# Mutating a minibinder against a bacterial glycosyltransferase

The starting design was a 65-residue, three-helix minibinder set against a bacterial glycosyltransferase family 4 protein. Every structure and outcome here was computed by structure prediction, and none was measured.

Target sequence: MGYLGRFVPEKGLDLLMGVLDSLATPWRALFVGSGVMESSLRNWAKRYPEQVRICTDVKHNQVPQYLNAMDILVAPSQTVSNWQEQFGRMLIEAFACGIPVIGSDSGEIPYVIKDAGLVVGEKDQMGWIQAISDLLNSPSQRQELGQKGLERAHKVYIWPSVANQHLQFFNELSDSR

Starting binder sequence: MELSERAKELAMEWMEAVDEGDEERARRLFAQLIAEMFGPEAVDEDIELKYRMFVAEYRRQKAAQ

This is the structural model for those sequences.
Amino acid sequence: MGYLGRFVPEKGLDLLMGVLDSLATPWRALFVGSGVMESSLRNWAKRYPEQVRICTDVKHNQVPQYLNAMDILVAPSQTVSNWQEQFGRMLIEAFACGIPVIGSDSGEIPYVIKDAGLVVGEKDQMGWIQAISDLLNSPSQRQELGQKGLERAHKVYIWPSVANQHLQFFNELSDSR
Amino acid sequence: MELSERAKELAMEWMEAVDEGDEERARRLFAQLIAEMFGPEAVDEDIELKYRMFVAEYRRQKAAQ
């Protein structure tokens, strides 16, 4: 399984570490990113020297190769931030790689995922354990969600760029008032 | 980019509704704006996601001024 994003509290890393501590199914985890929680994440990972890999200093153009190394992507964000979002972008990129996604029910995540992944309550640790275990134990479910993710990516991937371009023009209209 | 006069009016009304926090009016105006710019078929089951992307980008660009 994998996580890709900032190493900060609002991305749900504390929940994910607790979930992995309790997971009975054999697992390996890849954490890709950087942030203020890096040292605490590395300290936690000492309990799992053969199961956890932490990769920092990853360039954006390397993201697809890291995503393709994951069997599932987990996005356990917490509703503690007004940030608009880069998180939706990582979900769309995972979908474009055909990687199964489990996301929290916070912010934009349910609207990005819909039926192309699993959505779990942002504080529902037992729900996260069950969702991760289900996907780790079912190659067929991973393949089905991966196919839905590819279709999802095709449908929605242009809209962040569409919004950026149109809002540049809309703000020019407002300024000319 | 070329927008119709109707689309320009809808865009300005939409920005006003977003700024005022009038969520119901903002969503209604957004659907009309999307239909005007891209055709009625662009108002689909993902209209709420599109709305959220546009609001987020609007707020991001406004904050960067």

The binder's first two helices gathered around the target's Phe170, while its third lay across target residues including Tyr111, Trp159 and Leu167. An acidic binder loop before that third helix faced the target's Lys114, Arg152 and Lys155. Each design was made from, and compared with, the best so far, called the current lead.

## Glutamate 57 to tryptophan

Mutating glutamate 57 to tryptophan pushed predicted binding sharply downward. In the binder's third helix, Glu57 had rested against the target's Ala163, Asn164 and Leu167 and hydrogen-bonded to Asn164. The mutant could not be placed reliably on the target. A rigid indole ring may have been too bulky for this site, and the starting design remained the lead.

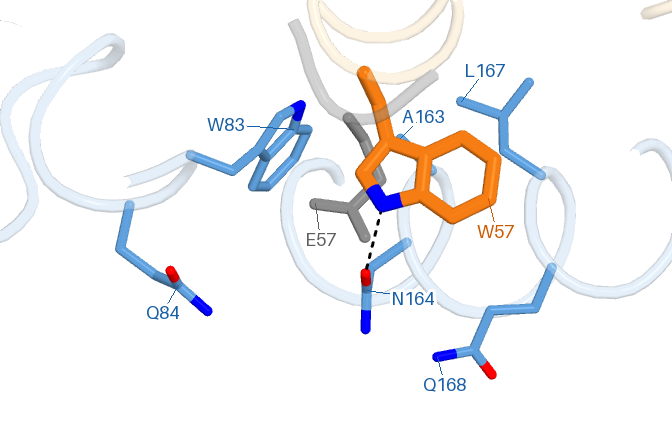
Glutamate 57 to tryptophan near target Ala163, Asn164 and Leu167, with the old side chain gray, the new one orange and target residues blue. In every panel, a dashed line is a polar contact in that particular model; the description keeps to bonds found in a majority of the models.

## Aspartate 44 to asparagine and glutamate 57 to serine

With aspartate 44 changed to asparagine and glutamate 57 to serine, the binder was predicted to bind far less tightly. The binder's loop residue Asp44 had only grazed target Lys155, and neutral asparagine made no lasting contact. Ser57 kept the hydrogen bond to target Asn164 but no longer packed against it. Both mutations removed a negative charge, and their effects could not be separated. Neither was kept.

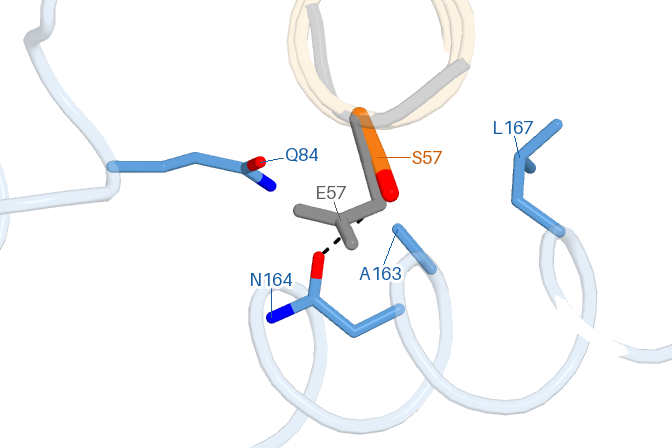
Glutamate 57 to serine, with target Gln84, Ala163, Asn164 and Leu167.

## Methionine 12 to isoleucine and glutamate 45 to aspartate

The design carrying methionine 12 to isoleucine and glutamate 45 to aspartate was predicted to bind more strongly than the current lead. In the binder's loop, Asp45 retained the backbone hydrogen bond to target Lys114 and the salt bridge to Lys155, and added a salt bridge to Lys114. In the first helix, Ile12 only brushed target Leu173, where methionine had packed. The shorter acid may have fitted the lysines better, though neither mutation was tested alone. Both entered the new lead.

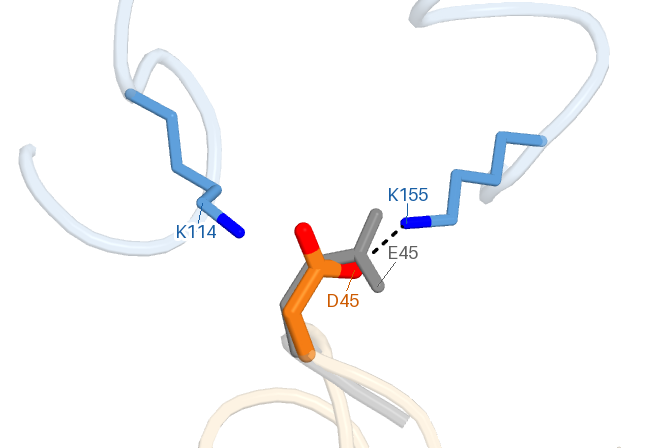
Glutamate 45 to aspartate, with target Lys114 and Lys155.

## Leucine 3 to tryptophan

On mutating leucine 3 to tryptophan, the modelled interaction was severely undermined. Near the binder's amino terminus, Leu3 had packed against target Phe169 and Phe170. Tryptophan kept those contacts and also reached His166, so lost contacts did not explain the result. The larger ring may have fitted awkwardly, and leucine stayed.

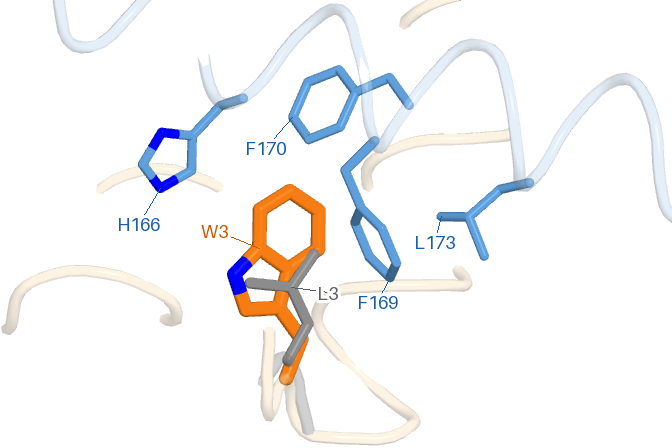
Leucine 3 to tryptophan, with target His166, Phe169, Phe170 and Leu173.

## Methionine 1 to histidine

What methionine 1 to histidine did to predicted binding was reduce it. The binder's first residue had lain across target Gln165, His166 and Phe169, whereas histidine found no stable partner. A flexible, nonpolar chain probably covered this surface better than a short polar ring, so methionine was retained.

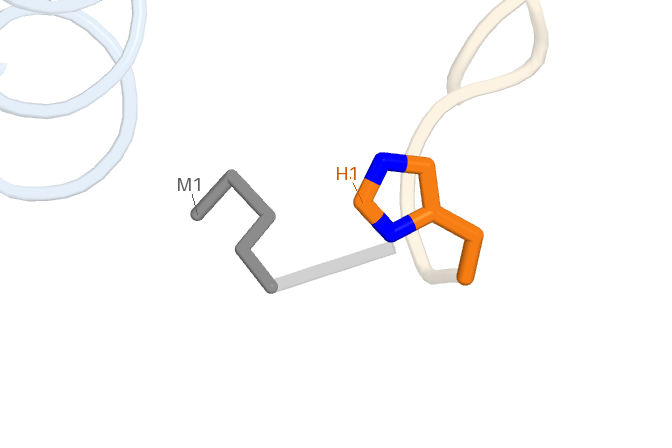
Methionine 1 to histidine, with the old binder laid onto the new pose and no target residue near enough to draw.

## Aspartate 44 to glutamate and aspartate 46 to valine

Aspartate 44 to glutamate with aspartate 46 to valine amounted to a large predicted setback. The binder's Asp46 had formed salt bridges with target Lys114, Arg152 and Lys155, while Asp44 barely met Lys155. The double mutant had no trustworthy placement and was discarded. Valine cannot pair with positive charges, making it the likelier cause, although the pair was not separated.

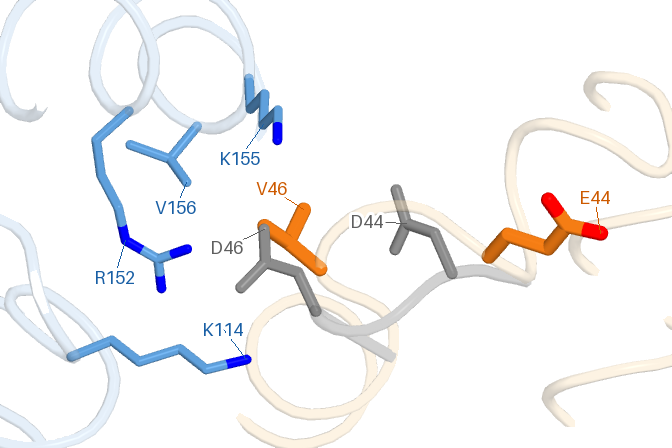
Aspartate 46 to valine and aspartate 44 to glutamate, with target Lys114, Arg152, Lys155 and Val156.

## Leucine 49 to valine and arginine 60 to leucine

Leucine 49 to valine plus arginine 60 to leucine drove predicted binding steeply downward. In the binder's third helix, Leu49 had packed against target Tyr111, Val112 and Val156, and the shorter valine no longer reached Val156. Binder position 60 was only marginally in contact with either side chain. An underfilled hydrophobic patch was a plausible but unisolated cause, and the lead stood.

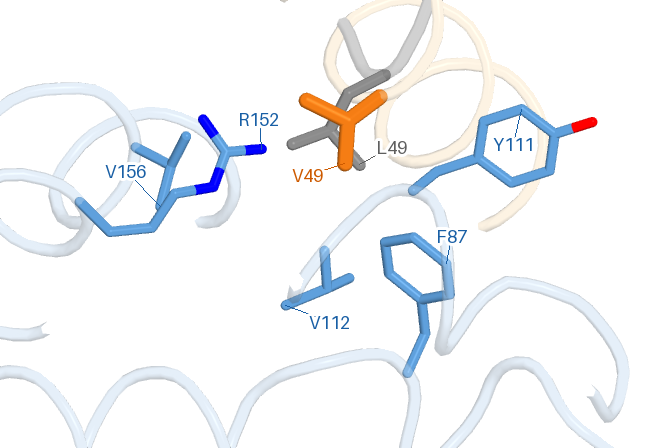
Leucine 49 to valine, with target Phe87, Tyr111, Val112, Arg152 and Val156.

## Alanine 11 to glycine

With alanine 11 changed to glycine, the binder appeared in the prediction to bind more tightly. Ala11, in its first helix, had packed on target Phe170, which glycine scarcely touched. The binder's Trp14 also lost contact with Phe170, while its Ile12 now packed on target Leu173. Glycine usually destabilizes helices, but removing the methyl group may have let this one settle more comfortably. This design became the lead.

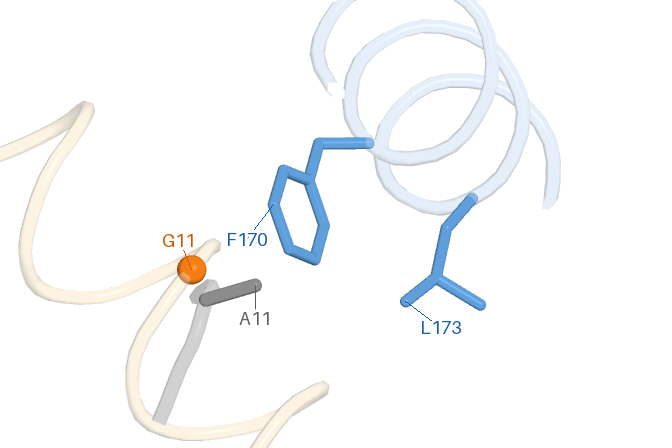
Alanine 11 to glycine, with target Phe170 and Leu173.

## Lysine 8 to arginine and arginine 60 to tyrosine

The design with lysine 8 to arginine and arginine 60 to tyrosine was expected to bind far more weakly than the current lead. In the binder's first helix, Lys8 had packed against target Phe169 and Leu173, but arginine kept only Leu173. The binder's Tyr60 lost the contact that Arg60 had made with target Asn82. New packing between the third helix and target Phe87 did not compensate. Either mutation could have been responsible, and both were dropped.

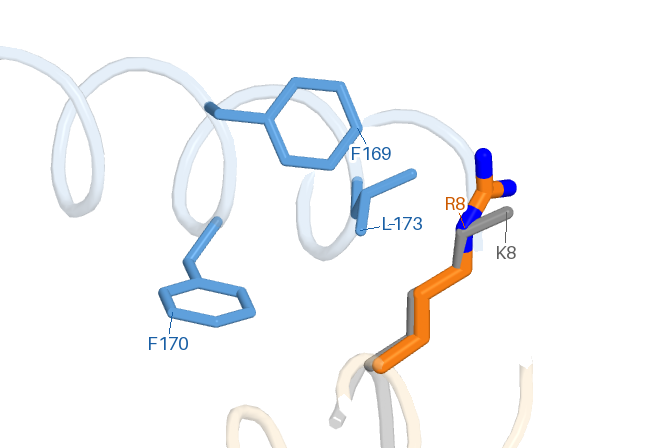
Lysine 8 to arginine, with target Phe169, Phe170 and Leu173.

## Glutamate 48 to isoleucine

Changing glutamate 48 to isoleucine weakened the predicted interaction. Both side chains packed on target Tyr111 from the binder's third helix, although the binder's Met53 lost contact with target Trp83. The contacts offered little explanation, but a negative charge near the target's basic patch may have been useful. Glutamate stayed.

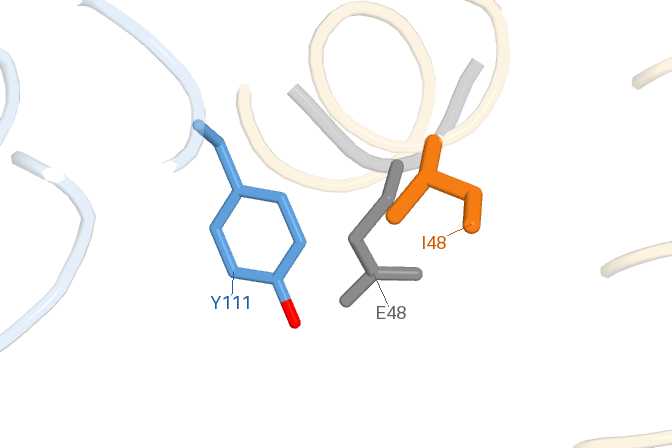
Glutamate 48 to isoleucine, with target Tyr111.

## Aspartate 46 to arginine and glutamate 48 to glutamine

The effect of aspartate 46 to arginine with glutamate 48 to glutamine was to reduce predicted binding greatly. No dependable binding arrangement emerged. The pair removed two acids from the binder and put a positive charge where Asp46 had met target Lys114, Arg152 and Lys155. Repulsion was a reasonable inference, though Gln48 may have contributed. The lead was unchanged.

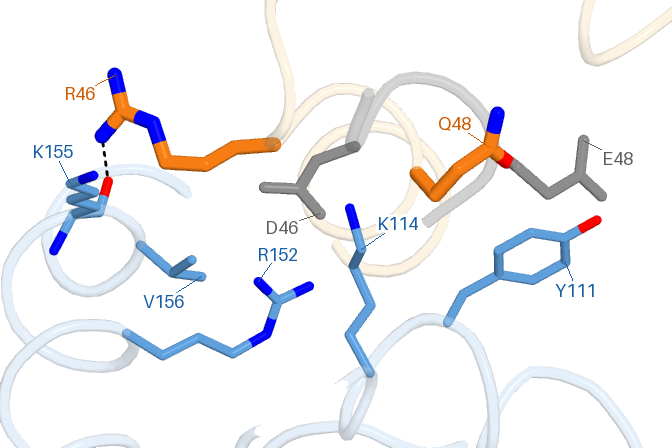
Aspartate 46 to arginine and glutamate 48 to glutamine, with target Tyr111, Lys114, Arg152, Lys155 and Val156.

## Lysine 8 to glycine

In summary, lysine 8 to glycine was a predicted setback. The binder's Gly8 lost target Phe169 and only skimmed Phe170 and Leu173. Arginine had also lost Phe169, suggesting that lysine's slender hydrocarbon stem mattered more than its charge. Lysine was kept.

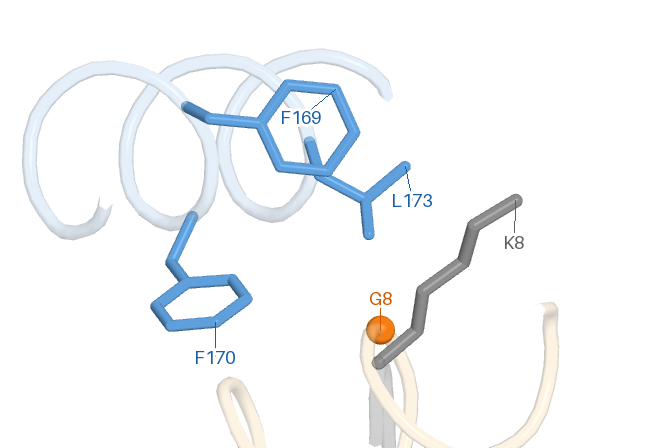
Lysine 8 to glycine, with target Phe169, Phe170 and Leu173.

## Lysine 50 to tryptophan

Lysine 50 to tryptophan sent computed binding far downward. From the binder's third helix, Lys50 had lain against target Trp159. Tryptophan kept that contact and added target Lys155 and Val156, while the helix also picked up target Phe87. The extra contacts did not account for the loss, though bulk may have shifted the helix. The mutation was not carried forward.

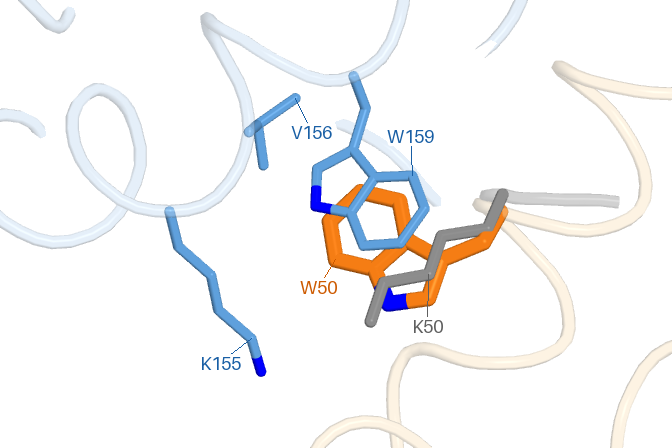
Lysine 50 to tryptophan, with target Lys155, Val156 and Trp159.

## Arginine 52 to serine and tyrosine 58 to tryptophan

With arginine 52 changed to serine and tyrosine 58 to tryptophan, the modelled binder held the target much less tightly. In its third helix, Ser52 traded a salt bridge with target Glu108 for a hydrogen bond and lost the packing on Tyr111. The binder's Trp58 kept target Leu167 and reached Asn171, but its Gln61 lost a hydrogen bond to Asn171. Either mutation could have cost binding, and neither was retained.

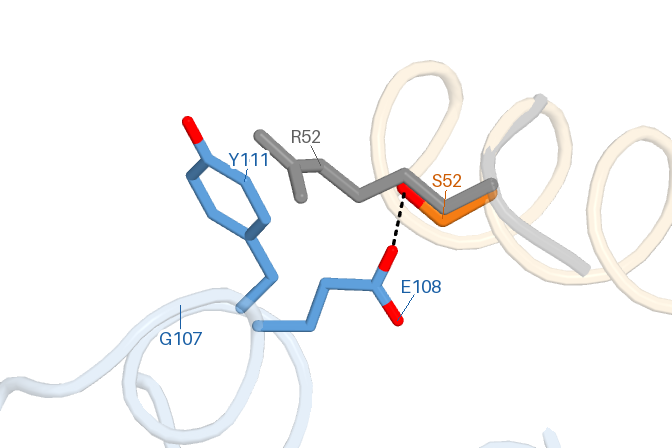
Arginine 52 to serine, with target Gly107, Glu108 and Tyr111.

## Glycine 11 to leucine and glutamine 61 to glutamate

The design combining glycine 11 to leucine and glutamine 61 to glutamate was predicted to bind much more weakly than the current lead. The binder's Gln61 had hydrogen-bonded to target Asn171 and the backbone of Asn164 and Gln168. Glutamate, whose side chain cannot donate hydrogen bonds, only grazed them. The binder's Leu11 made faint contacts, while its Leu3, Lys8 and Leu33 each lost packing, as though leucine had wedged the surfaces apart. The effects could not be disentangled, and the lead stood.

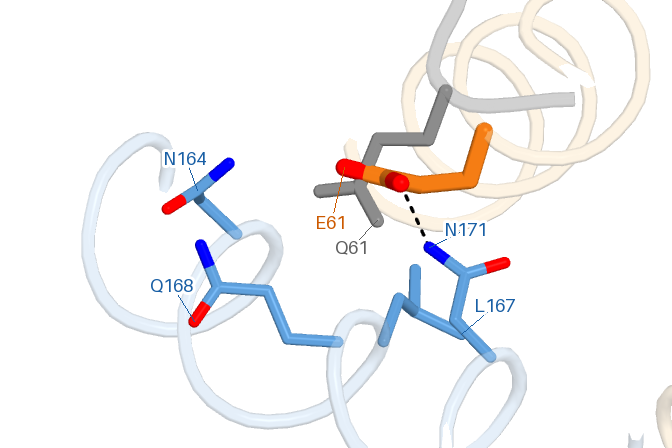
Glutamine 61 to glutamate, with target Asn164, Leu167, Gln168 and Asn171.

## What the predictions favored

The best design carried alanine 11 to glycine, methionine 12 to isoleucine and glutamate 45 to aspartate. It was predicted to bind far better than the start, with a confidently modelled interface.

Final binder sequence: MELSERAKELGIEWMEAVDEGDEERARRLFAQLIAEMFGPEAVDDDIELKYRMFVAEYRRQKAAQ

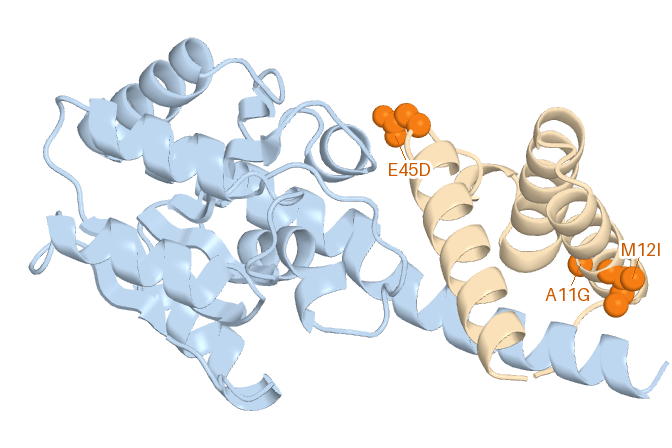
The final complex, with the target pale blue, the binder pale orange and side chains that differ from the start as orange spheres.

Against the target's Phe169, Phe170 and Leu173, the predictions favored methionine at binder position 1, leucine at 3, lysine at 8 and glycine at 11. Against its Lys114, Arg152 and Lys155, they favored an acidic loop, with aspartates at binder positions 44 to 46.

Along the binder's third helix, they favored keeping Glu48, Lys50 and Glu57. Leu49 on the hydrophobic patch, Arg52 opposite target Glu108 and Gln61 as a hydrogen-bond donor also looked useful, although that evidence, like the loop's, came from paired mutations. The binder's Phe38, Met53 and Phe54 covered target Trp159 but were never varied.

The changes to avoid, by these predictions, were removing acids near the basic patch and introducing tryptophan at binder positions 3, 50 or 57, since a larger side chain could add contacts and still fit less well.